User: What is the target, and where does the binder sit on it?

Reply: The target is an importin N-terminal domain-containing protein from the sponge Amphimedon queenslandica, possibly just one domain of it. The site is a mostly helical surface mixing nonpolar and charged side chains. Every structure and binding outcome here is computed, with nothing measured.

User: This is the target sequence: MSVPWQPEPSALHQIVQLLKESQHSNNETQRTVHERLQTLNQFPDFNSYLAYVMVHLKSEDEPTRSVAGLILKNNVREYYLSFPDQVKSYVKEQCLSAIGDASALIRA

And this is the starting minibinder, 67 residues long: MSYLEKIMKEVIRALRLAKEMLGKAKKKEKKKKGKGGKKERRKLLRLIIILYLIFIILFIIKEDAND

The predicted pose of the binder on its target:
């Protein structure tokens, strides 16, 4: 019996904080954030967390969700074929779900 | 037309509508001194950015599936 992927709360919190730090314009801070993000890219689930933040974490600030989406877009462009199958499925499914929600909002 | 292509057309239509609403909100902001117009414009801009990112992601996924 398989279980749908869910974010681990501690990891999610750390990723959200990193995304918030990426929005501050200090050059040293930005370099450190980029290094930490590159390290996180080595974890198989990282791109699933990015999709979760962009699509589901509606309580977070608009810029944080946009930053998550931007990083996910770049990773998909560069590495999508290398994503684990579960991550590929999650990213695709979340993007399709988000379009349905956005279309309903626009029509309302 | 493939399922993904149909969905991507819906995203383009939603982006067009959101852009029209952004223009209306911008005119409303000029006409009135109010946070309502600025708040509405910021919400629409965020929606446009998210939809654009979703569109690009789905486009890349579609191209990889075809390759």

What does R46Y/I60E do to the binder?

Reply: R46Y/I60E is predicted to bind worse than the start. Both mutations lie in binder helix 2, one trading a positive charge for a ring, the other a nonpolar side chain for an acid. Neither design can be placed reliably on the target, so contacts offer no explanation. The start remains the template, the best design so far, on which each step is made.

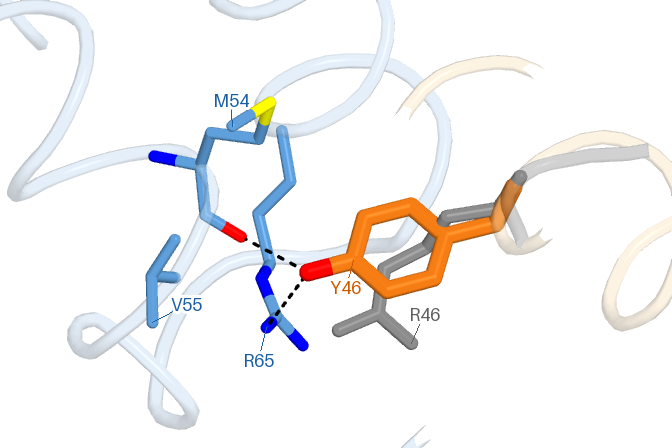
R46Y near target M54, V55 and R65, with the old binder laid onto the new pose, the old side chain gray, the new one orange and target residues blue. In every panel, a dashed line is a polar contact in that particular model; some don't hold up in repeat predictions, and the text doesn't count them.

User: What about D64E?

Reply: D64E comes out ahead in the prediction and becomes the template. The binder now has a credible pose, in which E64 on helix 2 grazes target L81. Glutamate carries the same charge as aspartate with more reach, but so faint a contact hardly explains the gain.

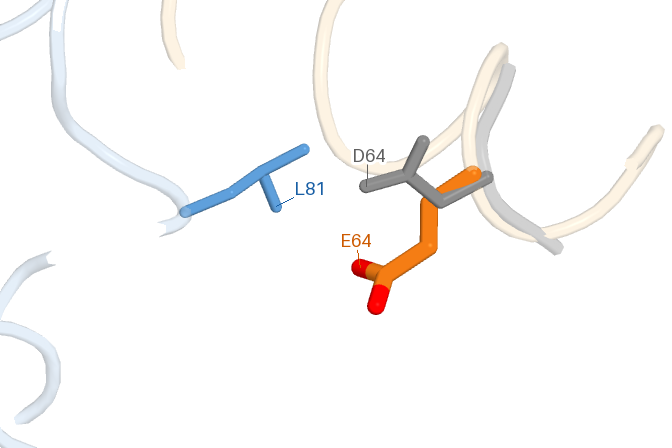
D64E beside target L81, with the old binder laid onto the new pose.

User: How does R42W/L53R fare?

Reply: With R42W/L53R, predicted binding is far weaker, and the pose is no longer reliable. In the template, binder R42 rests on target P63, while binder L53 nestles among target M54, L72, K73, V76 and C95. Pushing a charge into that largely nonpolar patch is probably costly, though the bulky tryptophan may share the blame.

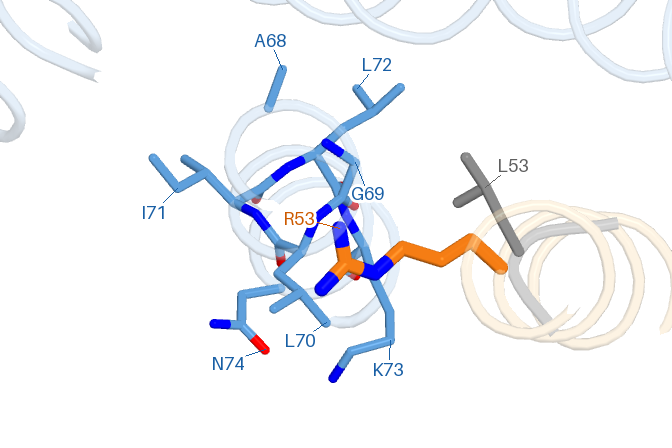
L53R near target G69, L72 and K73, with the variant laid onto the earlier design's pose.

User: And I54M?

Reply: I54M leaves predicted binding about the same and is not kept. Binder I54, in helix 2, lies against target C95, and the longer, flexible methionine also reaches target L96. The added nonpolar contact brings no evident benefit.

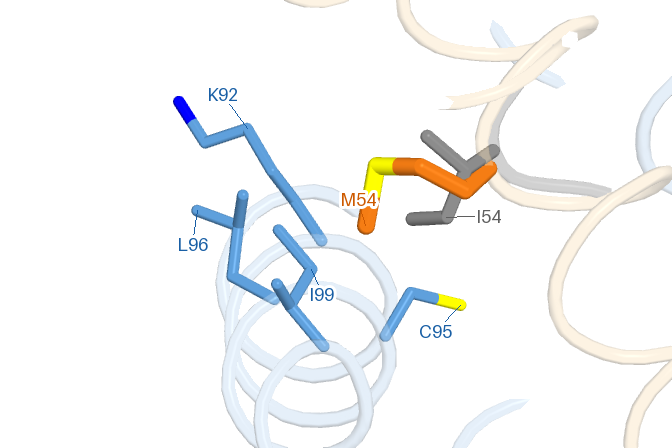
I54M with target K92, C95, L96 and I99.

User: What happens with R46G/L47E?

Reply: R46G/L47E comes out behind in the prediction. Binder R46 makes a salt bridge with target E62 and a hydrogen bond to the target M54 backbone, whereas glycine only brushes E62. Binder position 47 gives up target A102 and pairs with target R65, but sits near the like charge of E62. The pose shifts, bringing helix 1 onto target L96 and I99 and taking binder I49 off target S66 and G69. The lost arginine, charge repulsion and glycine's poor helix propensity could all contribute.

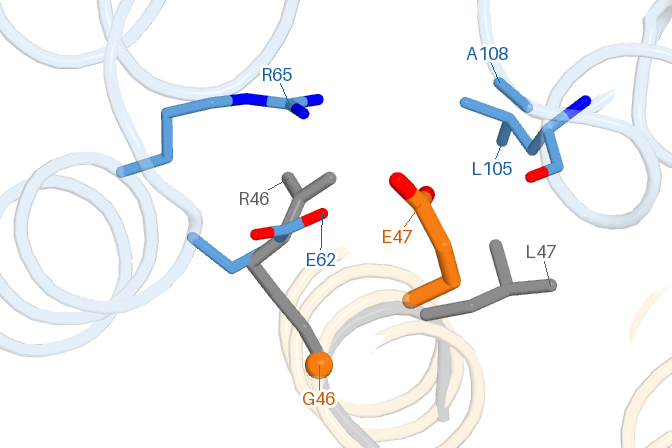
R46G/L47E near target E62, R65, L105 and A108, with the old binder laid onto the new pose.

User: What does K27R/I54V give?

Reply: K27R/I54V is predicted to bind far better, and both mutations join D64E in the template. Binder position 27, in helix 1, has no lasting target contact before or after. At binder position 54, the smaller valine leaves target C95 and skims target I99, while binder I56 gains contact with target V76. Less bulk may let helix 2 seat better, but these modest changes do not fully explain so large a gain, and neither mutation can be credited alone.

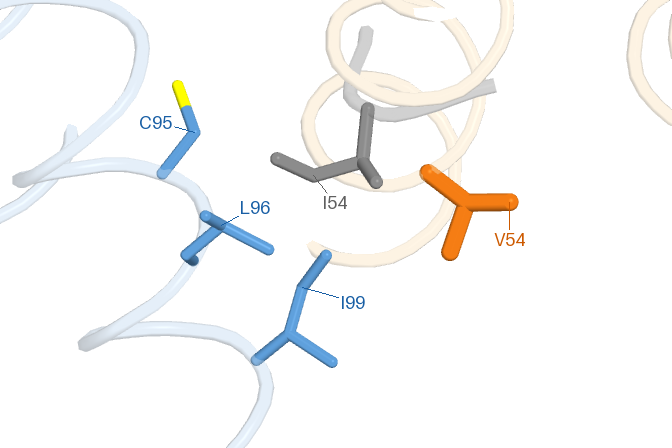
I54V with target C95, L96 and I99.

User: How about R42K/I48K?

Reply: R42K/I48K falls far behind in the prediction. Binder K42 still touches target E62 but lacks the salt bridge that arginine makes in this template. Binder position 48 only grazes target S66 either way. Elsewhere, binder I50 gains target I106, while binder Y52 and I57 lose target K73 and K92, respectively. The missing bridge or the new charge on helix 2 may unsettle the fit.

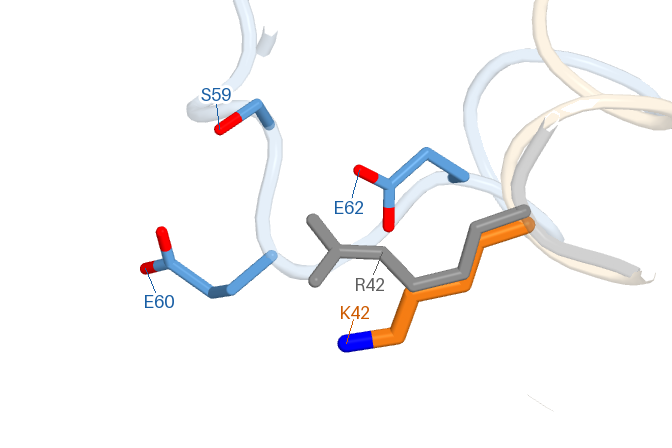
R42K with target S59, E60 and E62.

User: What is the result of L45V/I56T?

Reply: Predicted binding is much weaker for L45V/I56T. Binder L45 covers target E62 and P63, and the shorter valine holds neither. Binder I56 fits among target L72, K73, V76 and C95, of which threonine keeps only K73. The pose moves, and binder L53 comes off target M54. Thinning the nonpolar packing at two places along helix 2 is a likely cause.

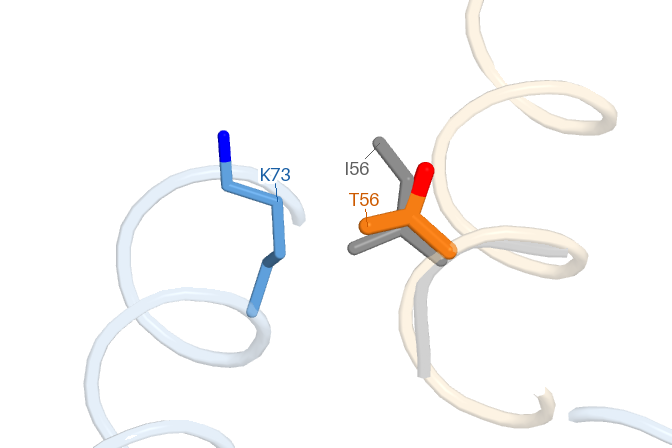
I56T beside target K73, with the old binder laid onto the new pose.

User: And I12E/R42N?

Reply: I12E/R42N comes out about level in the prediction, so the template stays. In helix 1, binder I12 scarcely reaches target K73, whereas glutamate forms salt bridges with target K73 and R77. Binder N42 stays against target E62 but loses the salt bridge. The gain and loss may cancel, or these bridges may simply matter little.

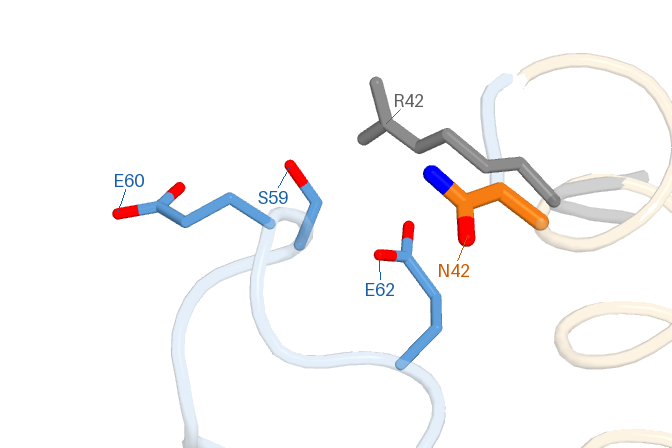
R42N with target S59, E60 and E62.

User: What does R46I/V54S do?

Reply: R46I/V54S is predicted to bind worse. Binder I46 lies against target E62 and R65 but cannot replace arginine's salt bridge to E62. Binder S54 lightly touches target C95, L96 and I99, nonpolar company that offers its hydroxyl little. Either change could account for the decline.

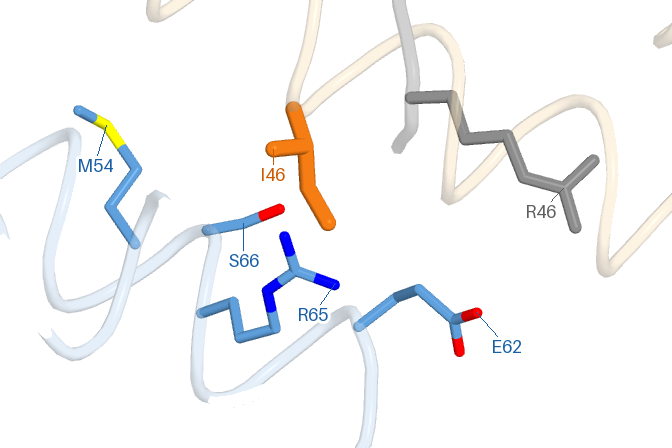
R46I with target M54, E62, R65 and S66.

User: What about R46F alone?

Reply: R46F makes predicted binding far weaker. The ring settles against target M54, R65 and S66, and binder V11 picks up target I99, but the salt bridge with target E62 is gone. This step isolates binder position 46 and suggests that extra nonpolar contact is a poor substitute for its charge pairing.

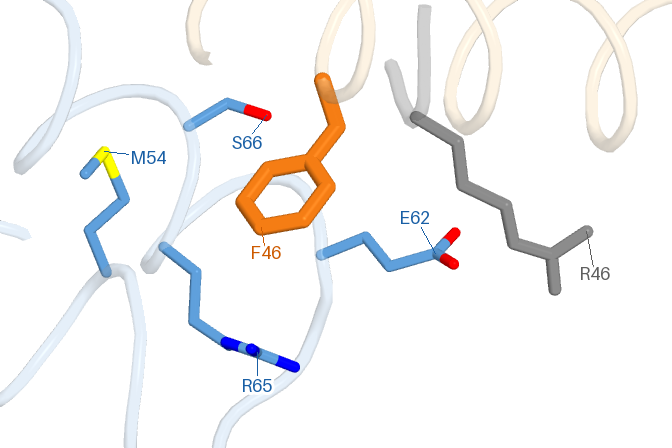
R46F with target M54, E62, R65 and S66.

User: How does L53I/I61M compare?

Reply: Predicted binding is stronger with L53I/I61M, and both mutations enter the template. Binder I53 keeps target M54, C95 and I99 while exchanging target A98 for L105. Binder I50 also reaches L105, although binder I57 loses target K92. Binder position 61 has no persistent contact in either form. Isoleucine's branching may suit this nonpolar hollow better, but an indirect effect of the methionine cannot be excluded.

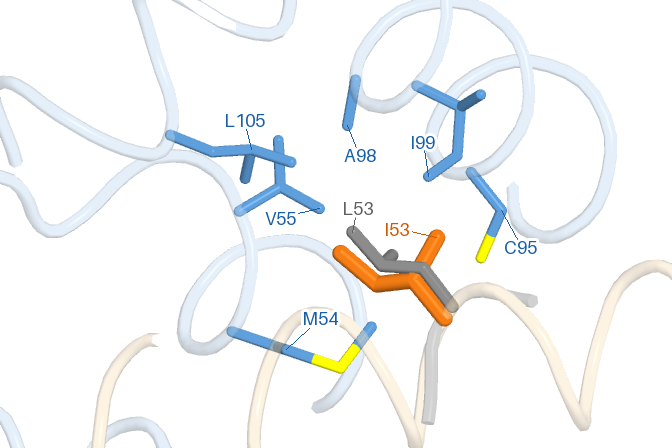
L53I with target M54, C95, A98, I99 and L105.

User: And K28M/E64D?

Reply: K28M/E64D is predicted to bind about as well as the template and is not carried forward. Binder position 28, in helix 1, stays off the interface. Binder D64 keeps glutamate's salt bridge to target K92 but loses the hydrogen bond to target Y80. Meanwhile, binder E63 meets Y80 and binder I49 meets target E62. In this setting, either acid seems adequate.

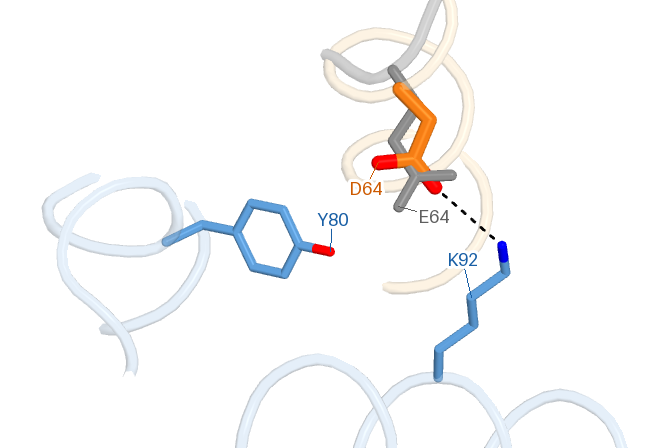
E64D with target Y80 and K92.

User: What happens with I56F/E63D?

Reply: I56F/E63D comes out behind in the prediction, in a different pose. Binder F56 lies along target K73 and R77, abandoning isoleucine's contacts with target L72, V76 and C95. Binder position 63 loses a faint touch on target L81. The ring may be too large for the recess, though this step does not separate the two mutations.

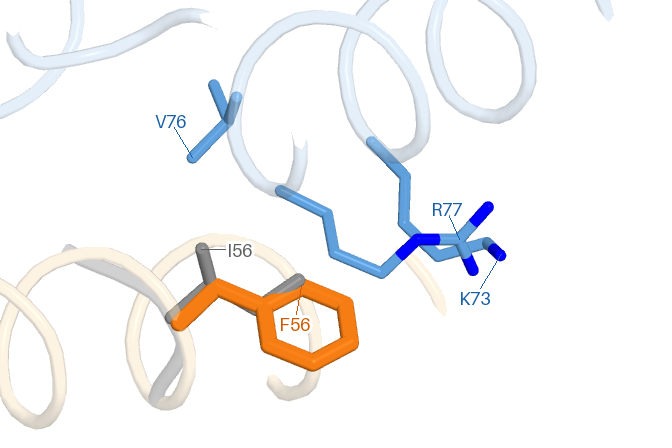
I56F near target K73, V76 and R77, with the old binder laid onto the new pose.

User: What about K28M/R46F?

Reply: For K28M/R46F, predicted binding is weaker. Binder M28 has no stable target partner, and here neither does F46. The salt bridge to target E62 disappears, as does the contact of binder I50 with target L105. Given the earlier result for R46F alone, losing arginine is the likelier cause.

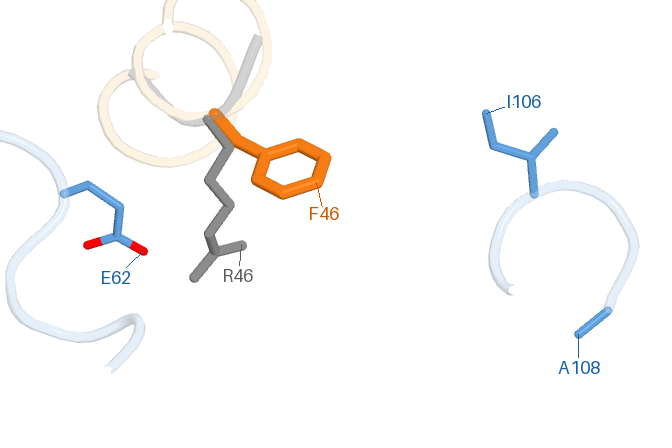
R46F with target E62, I106 and A108.

User: How does I60V fare?

Reply: I60V is predicted to bind worse. Binder I60, late in helix 2, sits against target Y80 and K92. Valine meets target L81 instead, with the binder in another pose. It is only one carbon smaller, which suggests that isoleucine's reach helps hold this end of the helix in place.

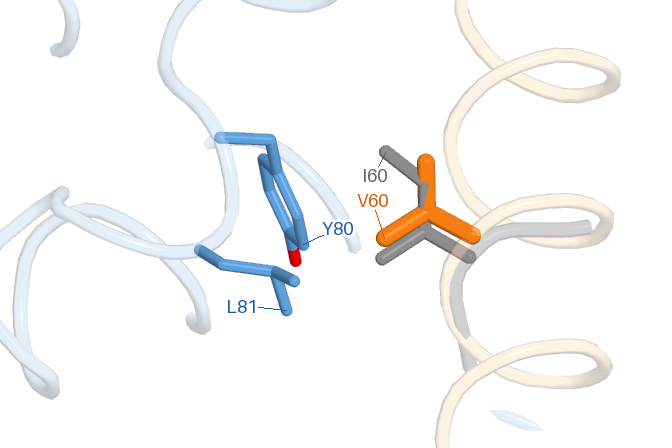
I60V near target Y80 and L81, with the old binder laid onto the new pose.

User: And I56T by itself?

Reply: I56T weakens predicted binding. The binder adopts a different pose, where threonine touches target V76 and R77 and loses target L72, K73 and C95. Threonine is branched like isoleucine but smaller and polar, so this position probably needs nonpolar bulk as well as shape.

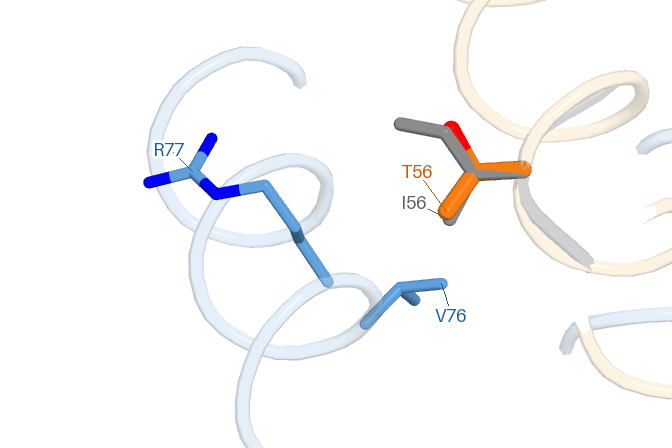
I56T near target V76 and R77, with the old binder laid onto the new pose.

User: What does I57L do?

Reply: Predicted binding is essentially unchanged by I57L, and the template keeps isoleucine. Both side chains rest on target C95, L96 and I99, a nonpolar patch that apparently accepts either branching pattern.

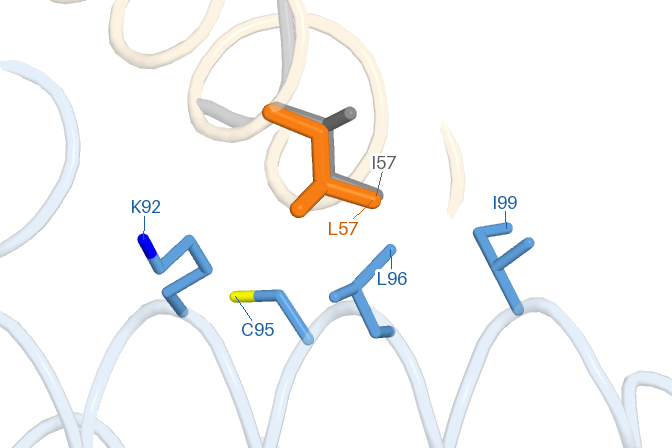
I57L with target K92, C95, L96 and I99.

User: How about L45P/I53V?

Reply: L45P/I53V is predicted to bind far worse. Binder P45 still touches target E62 and P63, but proline lacks the backbone hydrogen that a helix uses and may distort helix 2. Binder V53 trades target L105 for A98. Binder R42 loses target E62 and binder I50 loses target L105, while helix 1 gains contacts with target L96 and I99. Backbone strain and a less well filled hollow are both plausible causes.

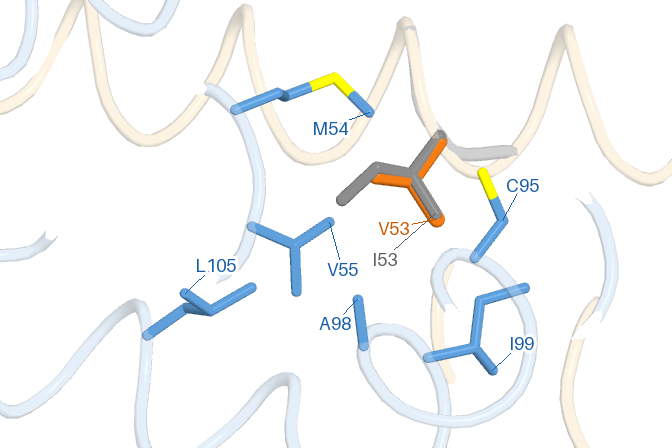
I53V with target M54, C95, A98, I99 and L105.

User: Which design is best overall, and what does this target want from a binder?

Reply: The best design carries K27R/L53I/I54V/I61M/D64E. It is predicted to bind far better than the start, with a confidently modelled interface.

Its sequence is: MSYLEKIMKEVIRALRLAKEMLGKAKRKEKKKKGKGGKKERRKLLRLIIILYIVFIILFIMKEEAND

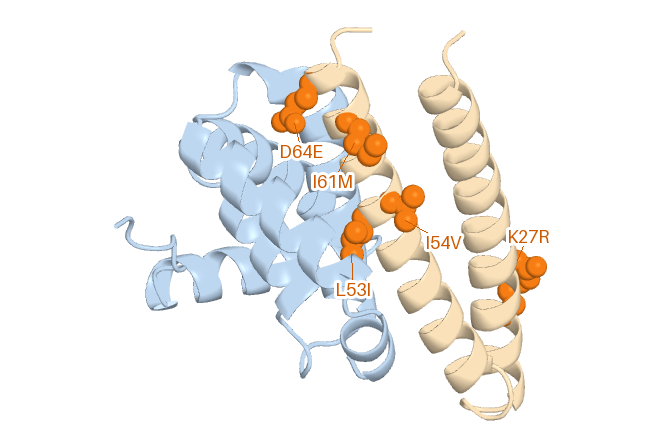
The final complex, with the target pale blue, the binder pale orange and side chains that differ from the start as orange spheres.

The predictions favor an interface carried by helix 2, with a nonpolar middle and charge pairs at its ends. In the middle, binder I53 fits against target M54, C95, I99 and L105, binder I56 against target L72, K73, V76 and C95, and binder I60 against target Y80 and K92. Isoleucine is the favored choice at these positions, while binder position 57 also accepts leucine. Binder L45, I49 and I50 extend the packing, and binder Y52, F55 and F59 line the target stretch from S66 to R77, though none is tested alone.

At one end, the predictions favor arginine at binder position 46, and less certainly at 42, facing target E62. At the other, they favor an acid at binder position 64, facing target K92. They argue against replacing binder R46 with a nonpolar residue, making position 56 polar or shortening position 60. On the less direct evidence of paired mutations, they also discourage a charge at binder position 53, a large ring at 56, and proline or glycine within the binding helix.